Engineer: The target is the bacterial pilus assembly protein HicB: MDRYIYVAIFTKENDAYNITFPDLPGCYTYGATIEEAYNMAKEALELHLYGMEEDGDEIPVPIAAESIKINDKNSFTTLIEAYMPLVRSQMLNKAVKKTLTIPKWLNDLAEEHNINFSQLLQDSLKNYLGVYDYKK

The starting binder is a nanobody: EVQLVESGGGVVQPGGSLRLSCAASGSIPNVIYMAWYRQAPGKQRELVALIYSNGSTLSADSVKGRFTISRVNAKDTVYLQMNSLRPEDTALYYCYMITSYSGRLSDYWGQGTLVTVSS

Folding the sequences together gives this model.
Amino acid sequence: MDRYIYVAIFTKENDAYNITFPDLPGCYTYGATIEEAYNMAKEALELHLYGMEEDGDEIPVPIAAESIKINDKNSFTTLIEAYMPLVRSQMLNKAVKKTLTIPKWLNDLAEEHNINFSQLLQDSLKNYLGVYDYKK
Amino acid sequence: EVQLVESGGGVVQPGGSLRLSCAASGSIPNVIYMAWYRQAPGKQRELVALIYSNGSTLSADSVKGRFTISRVNAKDTVYLQMNSLRPEDTALYYCYMITSYSGRLSDYWGQGTLVTVSS
């Protein structure tokens, strides 16, 4: 199974967010802002599922999101997606070589500033695609 | 440290009822929710029901209308009322608690109590 969607429950506490996954006990995280919390929820889900796959665990069937009713002003639910081929590939830490061309004026300017082209390209790709580096 | 102790398991005929109890003890921080999970032989542990600190509840579809989770607010005790029991409800039932303290989450499991539904 390559794509999973689970409900995460966000609970606000002291201007930050606790995140739990009812279908996945032991999968939980925390974020200081809503944006950080969402990113942390995605990472936590992906790493938890990767560990289950590696251990040969049966992956739980998600609870229907519409059947969850949280009557708490500080809590809400959202759906978090995990795309496992990306996670598995990152865990292998494979590198590939790309040969590219750029305008000479831009290359010369970048070299004057000692730019690491590989790192800049990787950072730009991660930002554009909205993905994380699990091998930090 | 938090400790969870389940009780109330046993052997029951199909269609019967049981009431499980989970008592939490120790220095208990802010509880996000308590829950019951179950694990049948050869299967993965699955959610049965949970209850938030404010009393809101959630149950798995397989037990809706038959099982009810509840809590005693003056004690950190959670109950699972199980009615209309079926052979497929046979499992080890675990109490679970997840807490927050200073932005740090911690979870706790009980030892489990066995429920057997057999004719």

Where does it sit?

Analyst: Every structure and outcome here is computed, not measured. Numbering runs sequentially along each chain, without an antibody scheme. The nanobody's CDR1 and CDR3 loops cover target Glu13, Asn18, Thr20 and Tyr28, all on strands. CDR2 reaches a group of target isoleucines and the loop bearing Asn71 and Asp72, while the framework rests against target Pro22 and Pro25.

Engineer: What does Asn54Arg + Tyr96Asn do in the binder?

Analyst: It is computed to be strongly unfavorable. Binder Asn54 hydrogen-bonds to the backbone of target Asn71, while binder Tyr96 lies against target Pro25 and bonds to the Gly26 backbone. The mutant has no reliable pose, and neither mutation can be singled out.

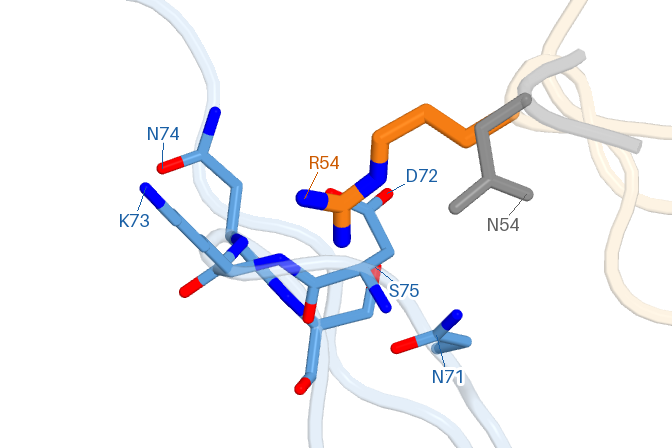
Asn54Arg laid onto the earlier pose near target Asn71 and Asp72, with the old side chain gray, the new orange and target residues blue. In every panel, a dashed line is a polar contact in that particular model; the description keeps to bonds found in a majority of the models.

Engineer: And Leu50Met + Asn54Tyr?

Analyst: This design underperforms badly in silico. Binder Leu50 originally touches target Pro22, but the mutant cannot be placed with confidence. A bulky residue at binder position 54 may fit poorly, though the methionine could also be responsible.

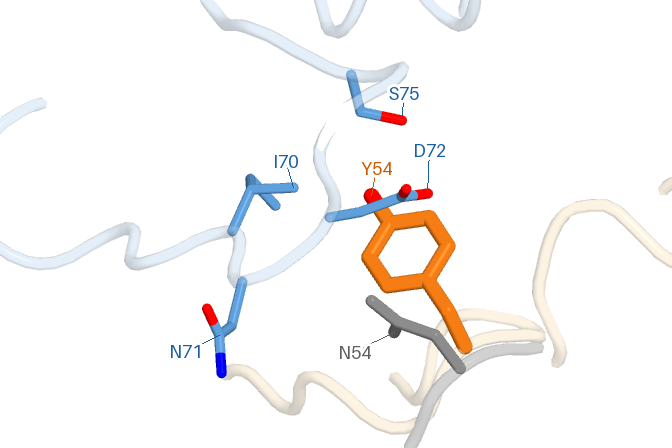
Asn54Tyr laid onto the earlier pose near target Ile70, Asn71 and Asp72.

Engineer: What about Asn54Ser alone?

Analyst: It outperforms the start in silico and becomes the best design so far. Serine gives up the bond to target Asn71 and only grazes Asp72. Binder Ser56 gains a bond to that aspartate's backbone and binder Ile32 reaches target Thr11, although binder Leu47 and Leu50 leave target Pro22. The smaller side chain may let the loops settle differently.

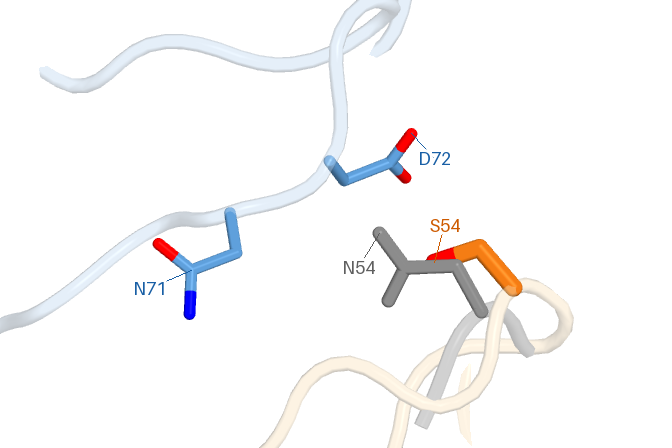
Asn54Ser beside target Asn71 and Asp72.

Engineer: Building on that, how does Ile32Thr fare?

Analyst: It is computed to be highly unfavorable. The CDR1 isoleucine rests on target Thr11 and Asn18, and threonine yields no dependable pose. Even beside polar residues, nonpolar bulk appears useful.

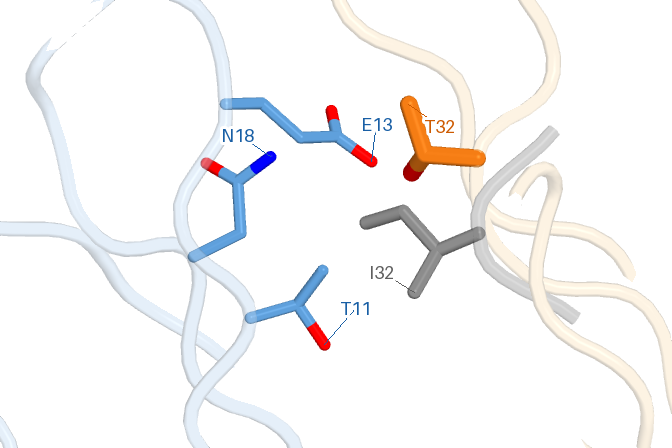
Ile32Thr with target Thr11, Glu13 and Asn18.

Engineer: And Ser100Leu + Leu105Phe, in CDR3?

Analyst: The pair underperforms severely in silico. Binder Ser100 hydrogen-bonds to target Glu13 and Asn18, and binder Leu105 contacts target Asn18 and Tyr28. The mutant's placement is uncertain; the lost hydroxyl, the added ring or both could be the cause.

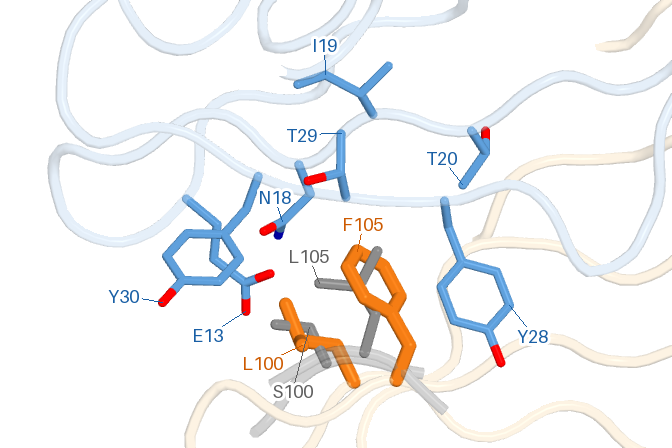
Ser100Leu + Leu105Phe with target Glu13, Asn18 and Tyr28.

Engineer: What happens with Ser54Asp + Tyr96Ser?

Analyst: That is computed to be very unfavorable, with no trustworthy pose. Aspartate puts a negative charge near target Asp72, while serine removes the ring covering target Pro25. Either repulsion or lost packing is plausible.

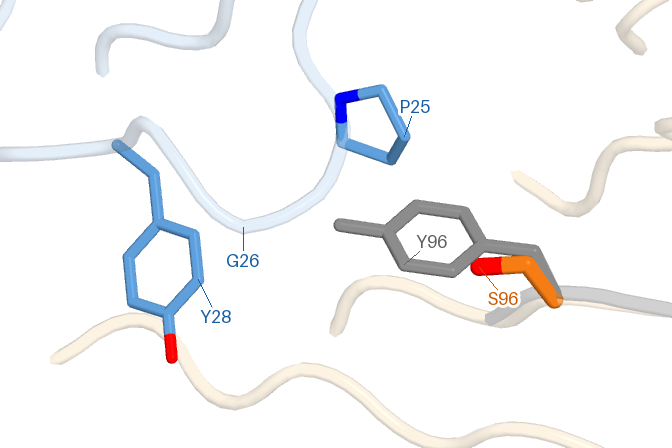
Tyr96Ser laid onto the earlier pose near target Pro25, Gly26 and Tyr28.

Engineer: How about Ser100Thr?

Analyst: It is computed to be about neutral, so serine stays. Threonine keeps a hydroxyl and the bonds to target Glu13 and Asn18. It adds packing against that asparagine, while binder Asn30 loses its bond to target Glu13, perhaps offsetting the gain.

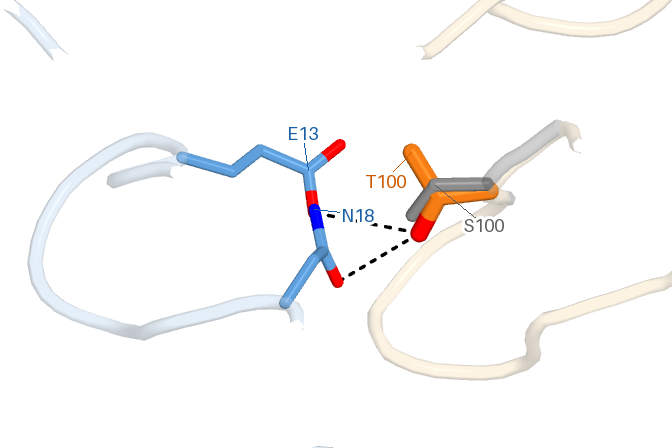
Ser100Thr beside target Glu13 and Asn18.

Engineer: And Asp107Glu?

Analyst: It underperforms the best design so far in silico. The CDR3 aspartate both touches and hydrogen-bonds to target Tyr28, whereas glutamate only touches it. Binder Ser56 also loses its bond to target Asp72. The charge is unchanged, so the extra length probably disturbs the geometry.

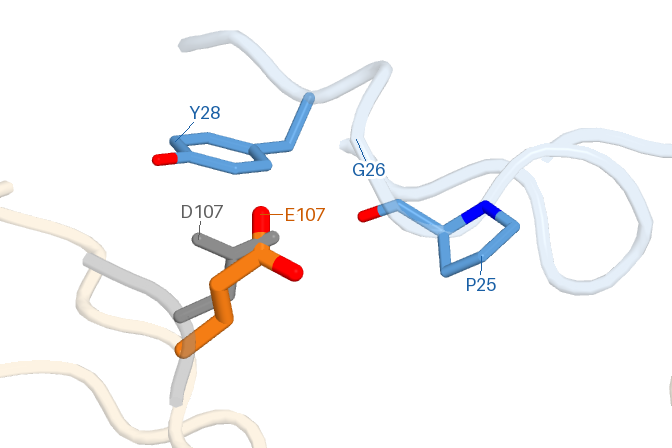
Asp107Glu with target Pro25, Gly26 and Tyr28.

Engineer: What does Tyr33Thr do?

Analyst: The mutation is computed to be strongly unfavorable. The CDR1 tyrosine lies against target Thr20, and no convincing pose emerges with threonine, which is probably too short to fill that space.

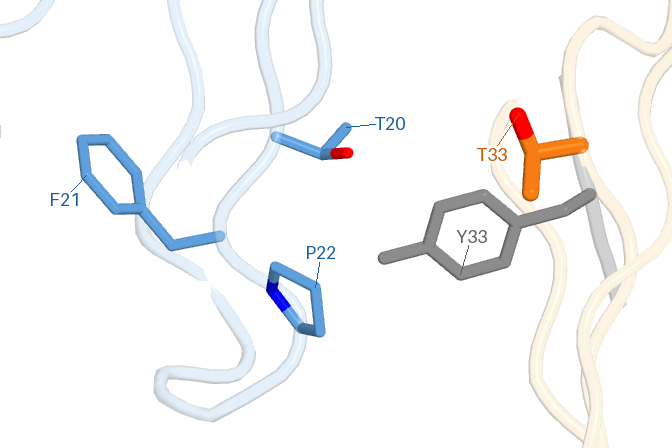
Tyr33Thr with target Thr20, Phe21 and Pro22.

Engineer: And Asn30Asp + Tyr96Met?

Analyst: In silico it underperforms by a wide margin, leaving the pose unresolved. Binder Asn30 bonds to target Glu13, which an aspartate might repel, and methionine replaces the ring on target Pro25. Their effects cannot be separated.

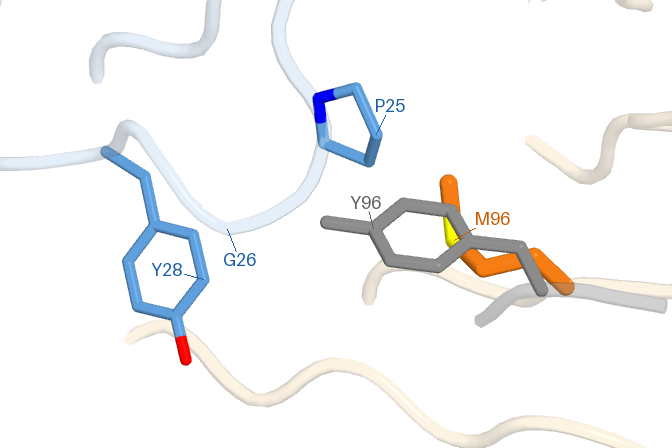
Tyr96Met with target Pro25, Gly26 and Tyr28.

Engineer: What about Tyr33Trp?

Analyst: It is computed to be favorable and joins Asn54Ser in the best design so far. Tryptophan keeps the packing against target Thr20, adds a hydrogen bond to it and extends to Pro22. The broader ring, with its NH donor, seems to outweigh the contacts that binder Ser56 and Lys64 lose.

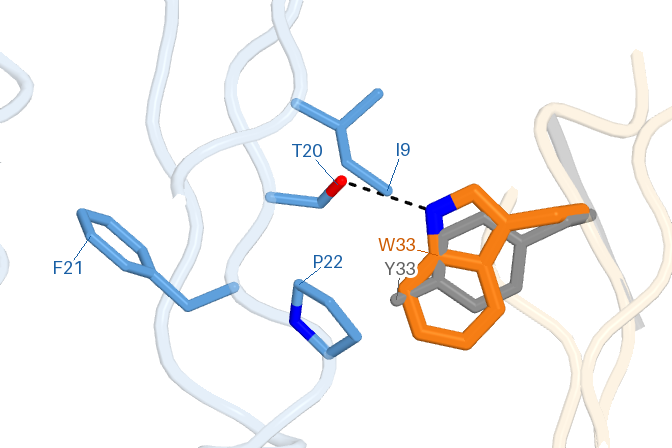
Tyr33Trp with target Ile9, Thr20 and Pro22.

Engineer: From there, Trp33Val?

Analyst: Valine underperforms heavily in silico. It replaces the ring spanning target Thr20 and Pro22, and no reliable pose remains. Together with the threonine result, this suggests the position needs a large aromatic.

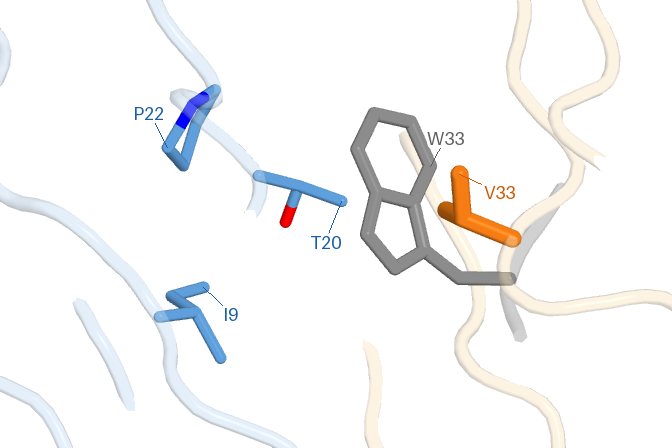
Trp33Val with target Ile9, Thr20 and Pro22.

Engineer: How does Tyr52Leu + Leu105Met do?

Analyst: It greatly outperforms the best design so far in silico, and both mutations carry forward. Binder Leu52 keeps the tyrosine's contact with target Ile70 but leaves Ile9, which binder Leu50 picks up. Binder Met105 retains target Asn18 and Tyr28 and adds Thr29. A compact leucine may suit the isoleucines, and flexible methionine may follow the strand surface better, but neither earns the credit alone.

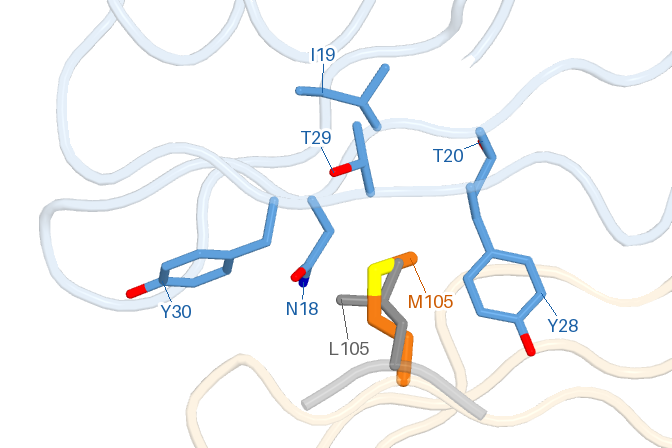
Leu105Met with target Asn18, Tyr28 and Thr29.

Engineer: And Leu52Lys?

Analyst: It is computed to be highly unfavorable. Leucine touches target Ile70, while the lysine design has no credible placement. A charge beside that nonpolar side chain is likely costly.

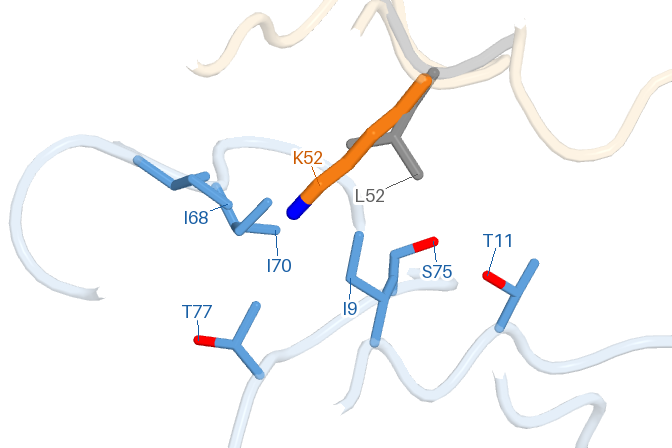
Leu52Lys laid onto the earlier pose near target Ile9, Ile68 and Ile70.

Engineer: What about Leu52Gln?

Analyst: Glutamine underperforms sharply in silico. The contact with target Ile70 goes without a stable replacement, and the pose shifts. Binder Leu50 leaves target Ile9, and binder Ser54 leaves target Asp72. Even an uncharged amide seems too polar here.

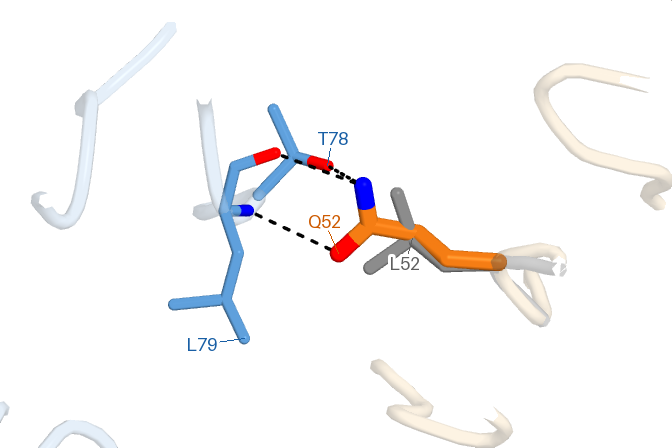
Leu52Gln, with the old binder laid onto the new pose, near target Thr78 and Leu79.

Engineer: Which design is best overall?

Analyst: Tyr33Trp + Tyr52Leu + Asn54Ser + Leu105Met, which far outperforms the start in silico: EVQLVESGGGVVQPGGSLRLSCAASGSIPNVIWMAWYRQAPGKQRELVALILSSGSTLSADSVKGRFTISRVNAKDTVYLQMNSLRPEDTALYYCYMITSYSGRMSDYWGQGTLVTVSS

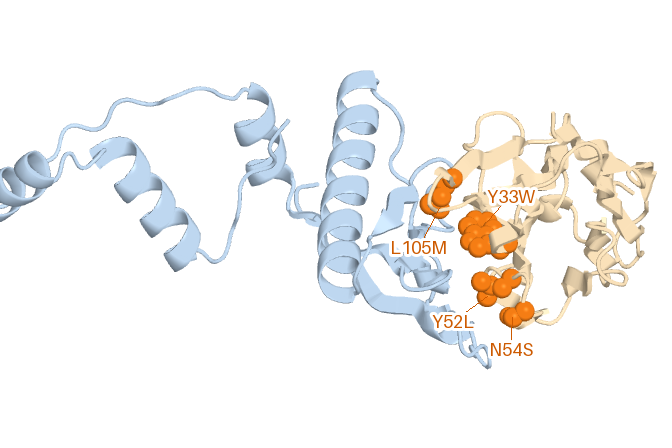
The whole final complex, with the target pale blue, the binder pale orange and side chains differing from the start as orange spheres.

Engineer: So what does this target want from a binder?

Analyst: The predictions favor a large aromatic at binder position 33, preferably tryptophan, over target Thr20 and Pro22, with isoleucine at binder position 32. They favor binder Leu52 against target Ile70 together with binder Met105 across the strands. Among the binder's polar positions, they prefer a small serine at 54, serine or threonine at 100 to bond with target Glu13 and Asn18, and aspartate over glutamate at 107.

The modelled interface also uses binder Tyr37, Tyr96 and Trp109 around target Pro25. Keeping binder Tyr96 looks prudent, though it is only ever changed alongside another residue. The predictions argue against small side chains at binder position 33, threonine at 32, and lysine or glutamine at 52. Less certainly, since the evidence comes from paired mutations, they discourage bulk at 54 and acidic groups facing target Glu13 or Asp72.